Designing a minibinder for the FAD-binding domain of xanthine dehydrogenase/oxidase

The target is the FAD-binding PCMH-type domain of xanthine dehydrogenase/oxidase from Bos taurus.

Target sequence: FEGERVTWIQASTLKELLDLKAQHPEAKLVVGNTEIGIEMKFKNQLFPMIICPAWIPELNAVEHGPEGISFGAACALSSVEKTLLEAVAKLPTQKTEVFRGVLEQLRWFAGKQVKSVASLGGNIITASPISDLNPVFMASGTKLTIVSRGTRRTVPMDHTFFPSYRKTLLGPEEILLSIEIPYSRE

Starting binder sequence: SRQFRLRLMAYYLRQMIKRLEDFMDKEEANSLKSQFSSLMSNPDRITLSDLRSLAGRLEEAGRRVERNHPSEQEGIAEYKIMARRYRRLENQL

Here is the predicted structure of the unmutated complex.
Amino acid sequence: FEGERVTWIQASTLKELLDLKAQHPEAKLVVGNTEIGIEMKFKNQLFPMIICPAWIPELNAVEHGPEGISFGAACALSSVEKTLLEAVAKLPTQKTEVFRGVLEQLRWFAGKQVKSVASLGGNIITASPISDLNPVFMASGTKLTIVSRGTRRTVPMDHTFFPSYRKTLLGPEEILLSIEIPYSRE
Amino acid sequence: SRQFRLRLMAYYLRQMIKRLEDFMDKEEANSLKSQFSSLMSNPDRITLSDLRSLAGRLEEAGRRVERNHPSEQEGIAEYKIMARRYRRLENQL
């Protein structure tokens, strides 16, 4: 019996995380706990269970593939920014249009959000209009890999993923695993 | 590519709609949303003319909302951010 307001669990493997979400679909995933914790307290809403997934390798992975660069959902926005800057420097200009679009939006974060504590997955799921990378992702068909215990699906992001303000189509047992930002096509 | 930029412009117009819809007549909001949905029925064939038509309606609505709801400063500021992003892309085409 830990604290009546909040139970905190560190998940160290993807399997453990998915089992916890299946058992506790109301549980909230938190990366960089100080920023999200302040926001939850300010709104006077406490979640009974918080799962910290920050040490899970799949959620921190960066993979350069044939269709684009895939980022685990827990990757910090600063890590995304660094990777995309390196890619723009190395790749032909016509392949990097989407990356440059994301980088343009990340410049706004210097005055509104700390990029080193905000995660890519958190930014997407929060769907905040003024810190929103989602228009770039939707325009490019950025692919989301979504998992639960026993299921995995990859879908292109479009406006249907966001049925209403600050809402997504993630099921209660589902998590956002990774985001593939595509190379632009000629 | 041109089509990526046109789709991105369309999504900024969607965000403008979402920021203004609570402060305008429901019939007007539904009409704007319907016009956006029509664009997205074939997103690879969106034209600049299609976007300018929707943008013109939204800019007029934005001026009306700002005039009629001056106390909604946060929503108006967010709308203006999206409008500037739309216009920056438009000027590049």

Nothing here is measured: all structures and effects on binding are a model's predictions.

1. What does p.Arg5Lys + p.Glu27Ala + p.Arg88Ala do to the starting binder? Prediction: it is expected to hurt, with some doubt, so the start remains the incumbent, the best design so far. In binder helix 1, Arg5 forms a salt bridge with target Glu97, which the shorter lysine only grazes. Binder positions 27 and 88 have little or no target contact either way. The lost bridge may contribute, but this design cannot separate the changes.

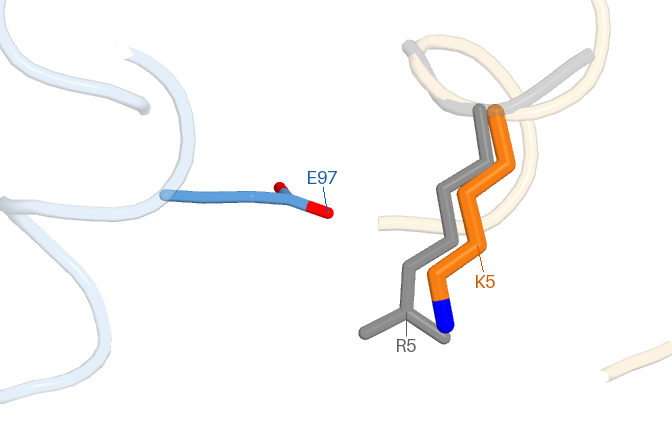
The change p.Arg5Lys beside target Glu97, with the old side chain gray, the new one orange and target residues blue. These views use one predicted model apiece and draw its polar contacts as dashes; only those that persist from model to model count as bonds in the text.

2. How does p.Arg19Ala + p.Ala83Gln fare? Prediction: binding is expected to stay about the same, and the incumbent stands. Alanine in helix 1 gives up the arginine's packing against target Pro129 and Tyr165, while binder position 83 stays out of the interface. New contacts between the binder's N-terminal end and target Glu186 may compensate.

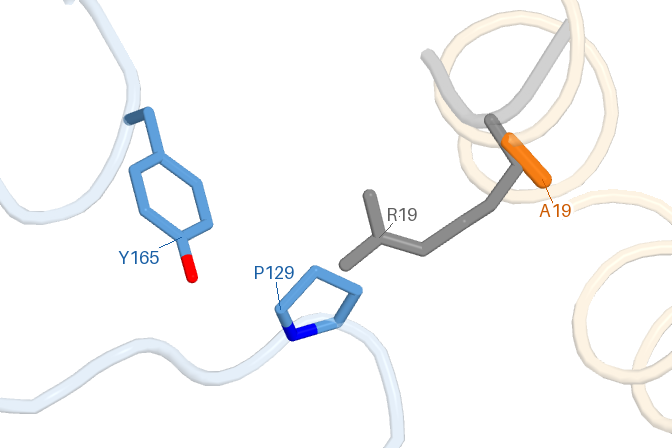
The change p.Arg19Ala beside target Pro129 and Tyr165.

3. What follows from p.Arg5Lys + p.Arg19Ala + p.Asp50Gln? Prediction: no real difference is expected, and nothing is kept. The salt bridge to target Glu97 and binder Arg19's packing both go, and position 50 in binder helix 3 has no lasting contact. Binder Met82 and Arg85 now rest on target Pro129 and Trp108, respectively. The bridge therefore seems dispensable, at least here.

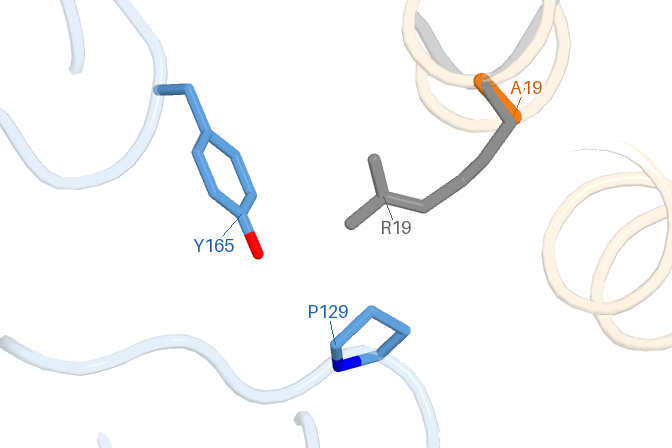
Target Pro129 and Tyr165 around p.Arg19Ala.

4. What is the effect of p.Lys18Leu alone? Prediction: it is expected to help, and this design becomes the incumbent. The helix 1 lysine has no stable partner on the target, whereas leucine lies against target Ser164. Binder Arg88 also gains a salt bridge to target Glu104. A compact, nonpolar side chain plausibly settles against the Ser164 loop more easily than a flexible, charged one that prefers water.

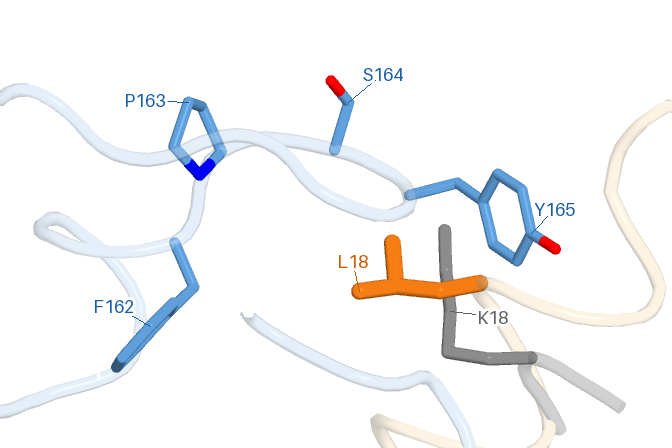
The change p.Lys18Leu beside target Phe162, Pro163, Ser164 and Tyr165.

5. What about p.Leu18Tyr at the same position? Prediction: this change is expected to hurt, so leucine stays. Tyrosine reaches target Tyr165 as well as Ser164, but Glu78, Ile81 and Arg85 in binder helix 4 lose their hold on target Ile130. The larger ring may shift how the binder sits, buying local contact at a cost elsewhere.

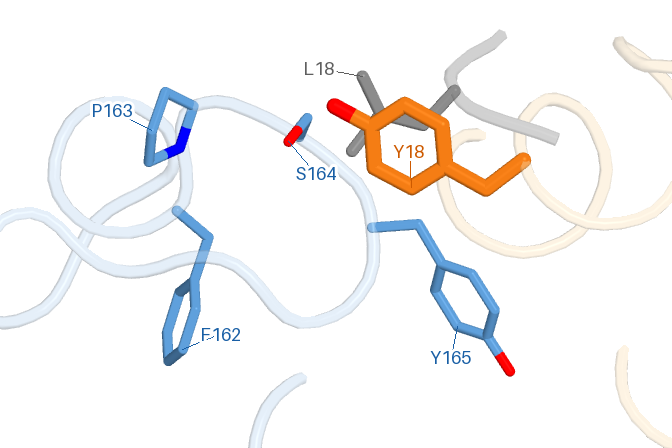
The change p.Leu18Tyr beside target Phe162, Pro163, Ser164 and Tyr165.

6. What does p.Ser1His do at the binder's N-terminus? Prediction: it is expected to be neutral, and serine remains. Histidine keeps the backbone hydrogen bond to target Glu97, leans on target Glu97 and Glu186, and bonds to the backbone of target Arg185. Binder Arg88 loses its salt bridge, however, and extra contacts at a potentially mobile chain end may be worth little.

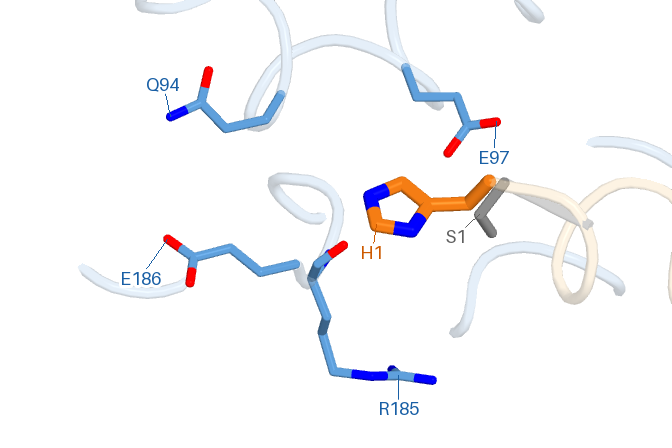
The change p.Ser1His among target Gln94, Glu97, Arg185 and Glu186.

7. How does p.Arg14Tyr + p.Gly75Arg + p.Ile81His compare? Prediction: the set is expected to help, and all three changes enter the incumbent. Binder Tyr14 preserves the arginine's packing on target His159 and its hydrogen bonds to the target backbone at His159 and Phe162. In binder helix 4, Arg75 packs against and hydrogen-bonds to target Tyr165, which glycine does not reach, while His81 trades packing on target Ile130 for a hydrogen bond to target Asp132. These new polar partners could explain the gain, but no single change can take the credit.

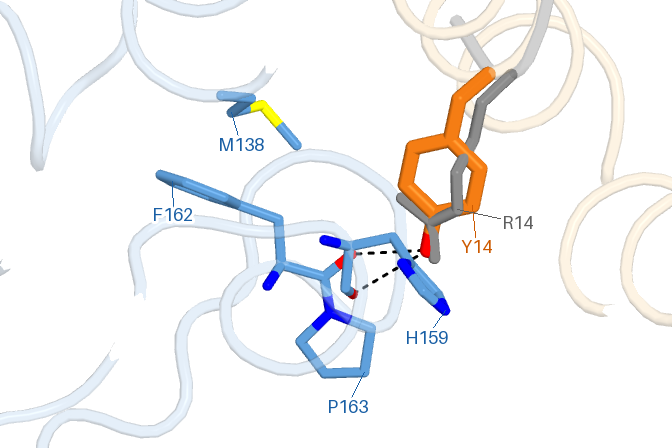
The change p.Arg14Tyr among target Met138, His159, Phe162 and Pro163.

8. What comes of p.Leu18Ile + p.Lys33Ile? Prediction: the pair is expected neither to help nor to hurt, and is left behind. Binder Ile18 covers target Ser164 as leucine does, suggesting that either medium-sized aliphatic residue fits. In binder helix 2, Ile33 cannot make the lysine's hydrogen bond to the backbone of target Pro163, with no evident net cost.

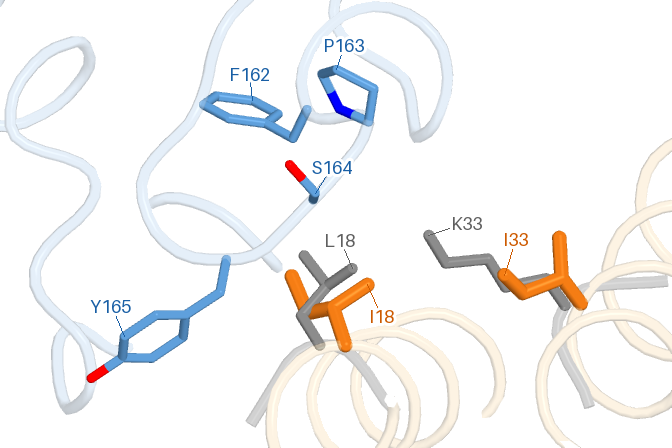
The changes p.Leu18Ile + p.Lys33Ile beside target Phe162, Pro163, Ser164 and Tyr165.

9. Where does p.Ser37Asn + p.Met82Pro leave the binder? Prediction: expected binding is level with the incumbent, which stays. Asn37 in binder helix 2 turns a glancing contact with target His159 into a hydrogen bond, while proline in helix 4 drops the methionine's faint contacts. Target Asp132 loses binder His81 and Arg85 but gains binder Arg19, so gains and losses may cancel.

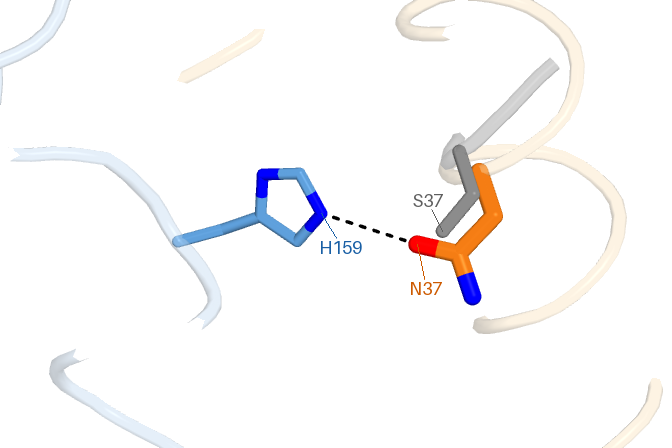
The change p.Ser37Asn beside target His159.

10. What happens with p.Arg19Val + p.Met82Pro? Prediction: it is expected to help slightly, and both changes are carried forward. Binder Val19 nestles against target Pro129 and Tyr165, where the incumbent's arginine meets only Tyr165. Binder Pro82 just brushes target Pro129. A small hydrophobic side chain may suit these target rings, although valine is never tested alone.

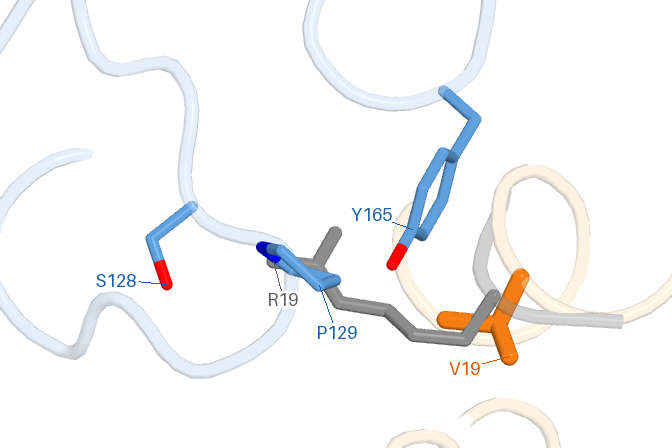
The change p.Arg19Val beside target Ser128, Pro129 and Tyr165.

11. How does the interface respond to p.Tyr12Gln? Prediction: little effect is expected, and tyrosine stays. Glutamine in helix 1 still lies on target Pro135 but lacks the tyrosine's hydrogen bond to target Asp132. New bonds from binder Arg85 to the target backbone at Ile130 and Ser131 may offset that loss.

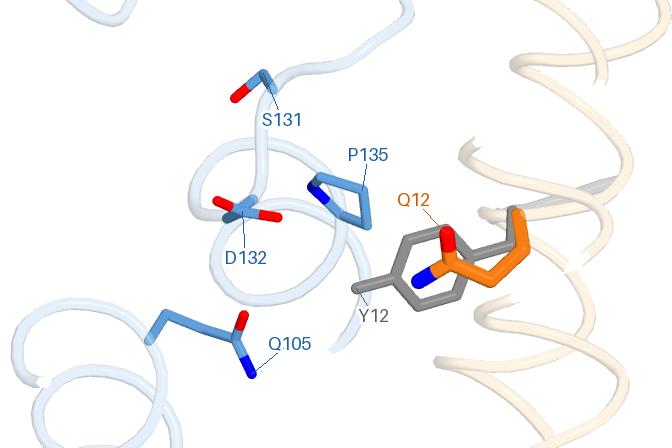
The change p.Tyr12Gln among target Gln105, Ser131, Asp132 and Pro135.

12. What does p.Gln15Ser do, one helical turn along? Prediction: binding is expected to hold steady, and the incumbent is retained. Glutamine bonds to the backbone of target Ser131 and rests on target Pro135, whereas serine merely skims target Pro129. Binder Glu78 picks up target Tyr165, but the contacts do not clearly explain the tolerance.

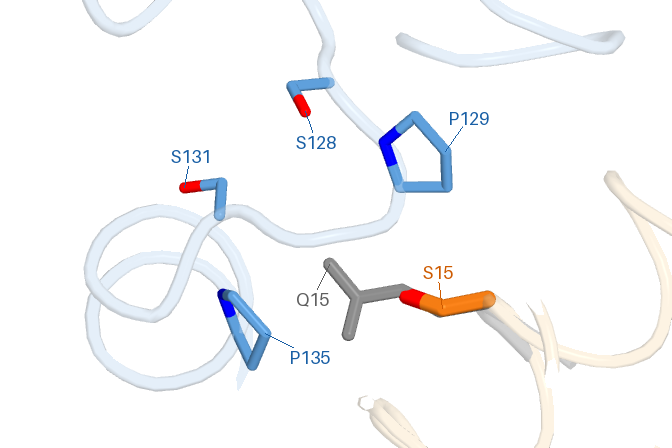
The change p.Gln15Ser among target Ser128, Pro129, Ser131 and Pro135.

13. What is the result of p.Phe36Ser in binder helix 2? Prediction: no appreciable shift is expected, so phenylalanine remains. Serine loses the ring's contact with target His159, and nothing replaces it. That contact may be peripheral, since binder Tyr11, Tyr14 and Met40 also surround this histidine.

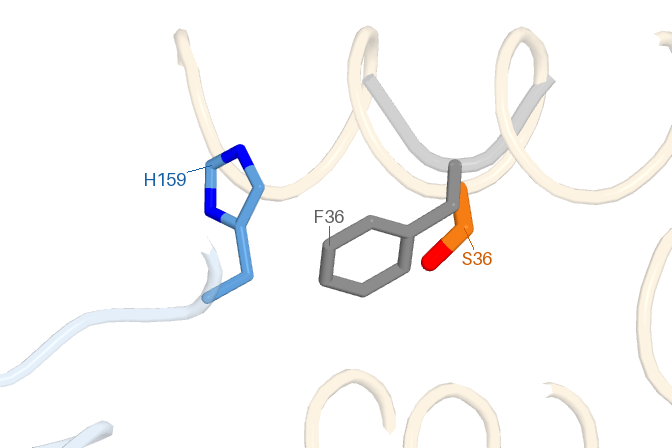
The change p.Phe36Ser beside target His159.

14. How does p.Arg7Thr + p.Met40Leu + p.Arg75Lys perform? Prediction: the expected result is a tie, and none is adopted. Binder Thr7 still touches target Ala139 but loses the hydrogen bond to its backbone. Binder Leu40 hardly reaches target His159, while binder Lys75 stays against target Tyr165. A new salt bridge from binder Glu78 to target Arg166 may restore the balance.

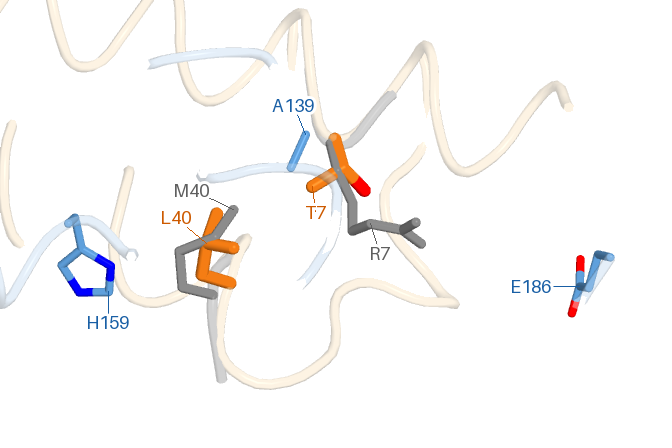
The changes p.Arg7Thr + p.Met40Leu with target Ala139, His159 and Glu186.

15. What does p.Tyr12His bring? Prediction: it is expected to make little difference, and the incumbent holds. Like glutamine, histidine keeps the contact with target Pro135 and forgoes the bond to target Asp132. Together, these variants suggest that this bond is optional.

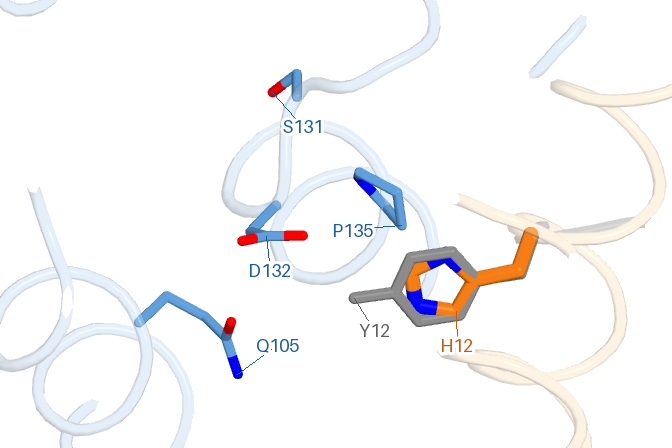
The change p.Tyr12His among target Gln105, Ser131, Asp132 and Pro135.

16. What does p.Met40Leu do by itself? Prediction: a neutral outcome is expected, and methionine is kept. Here leucine in helix 2 sits against target His159 as methionine does, so these similarly sized nonpolar side chains appear interchangeable.

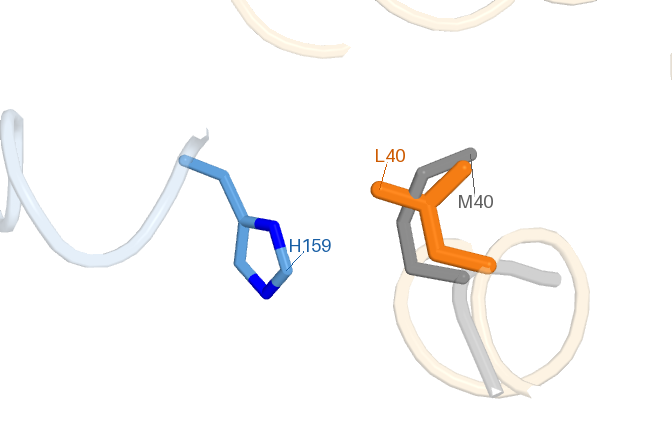
The change p.Met40Leu beside target His159.

The best overall is design 10, which carries p.Arg14Tyr + p.Lys18Leu + p.Arg19Val + p.Gly75Arg + p.Ile81His + p.Met82Pro. It is predicted to bind far better than the start, with a confidently modelled interface.

Final binder sequence: SRQFRLRLMAYYLYQMILVLEDFMDKEEANSLKSQFSSLMSNPDRITLSDLRSLAGRLEEAGRRVERNHPSEQERIAEYKHPARRYRRLENQL

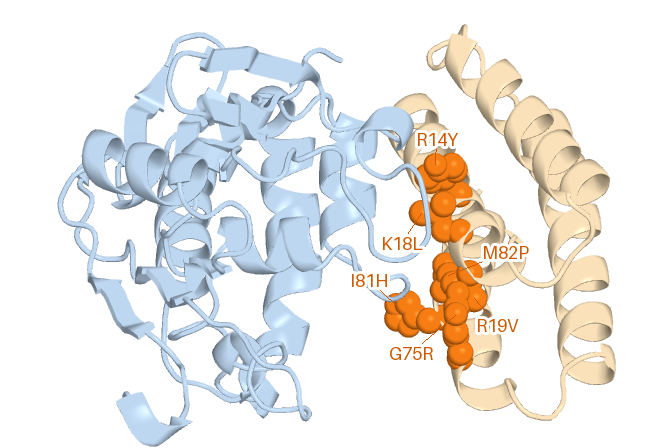
The final complex, with the target pale blue, the binder pale orange and side chains that differ from the start as orange spheres.

The predictions favor a binder whose helix 1 carries the interface. Its Phe4, Leu8 and Tyr11 lay aromatic and aliphatic side chains over the target helix around Pro135 and Ala139, though no design varies them. The clearest preference is a medium-sized aliphatic residue at binder position 18, against target Ser164. Lysine and bulky tyrosine are the residues to avoid there.

As parts of combined changes, the predictions also favor binder Tyr14 against target His159, a small hydrophobic Val19 against target Pro129 and Tyr165, a long basic residue at binder position 75 reaching target Tyr165, and a hydrogen-bonding binder His81 near target Asp132. Binder positions 1, 12, 15, 36 and 40 tolerate the replacements tried. Combining Lys5, Ala27 and Ala88 in the binder is probably best avoided, as is choosing a side chain merely because it touches more of the target.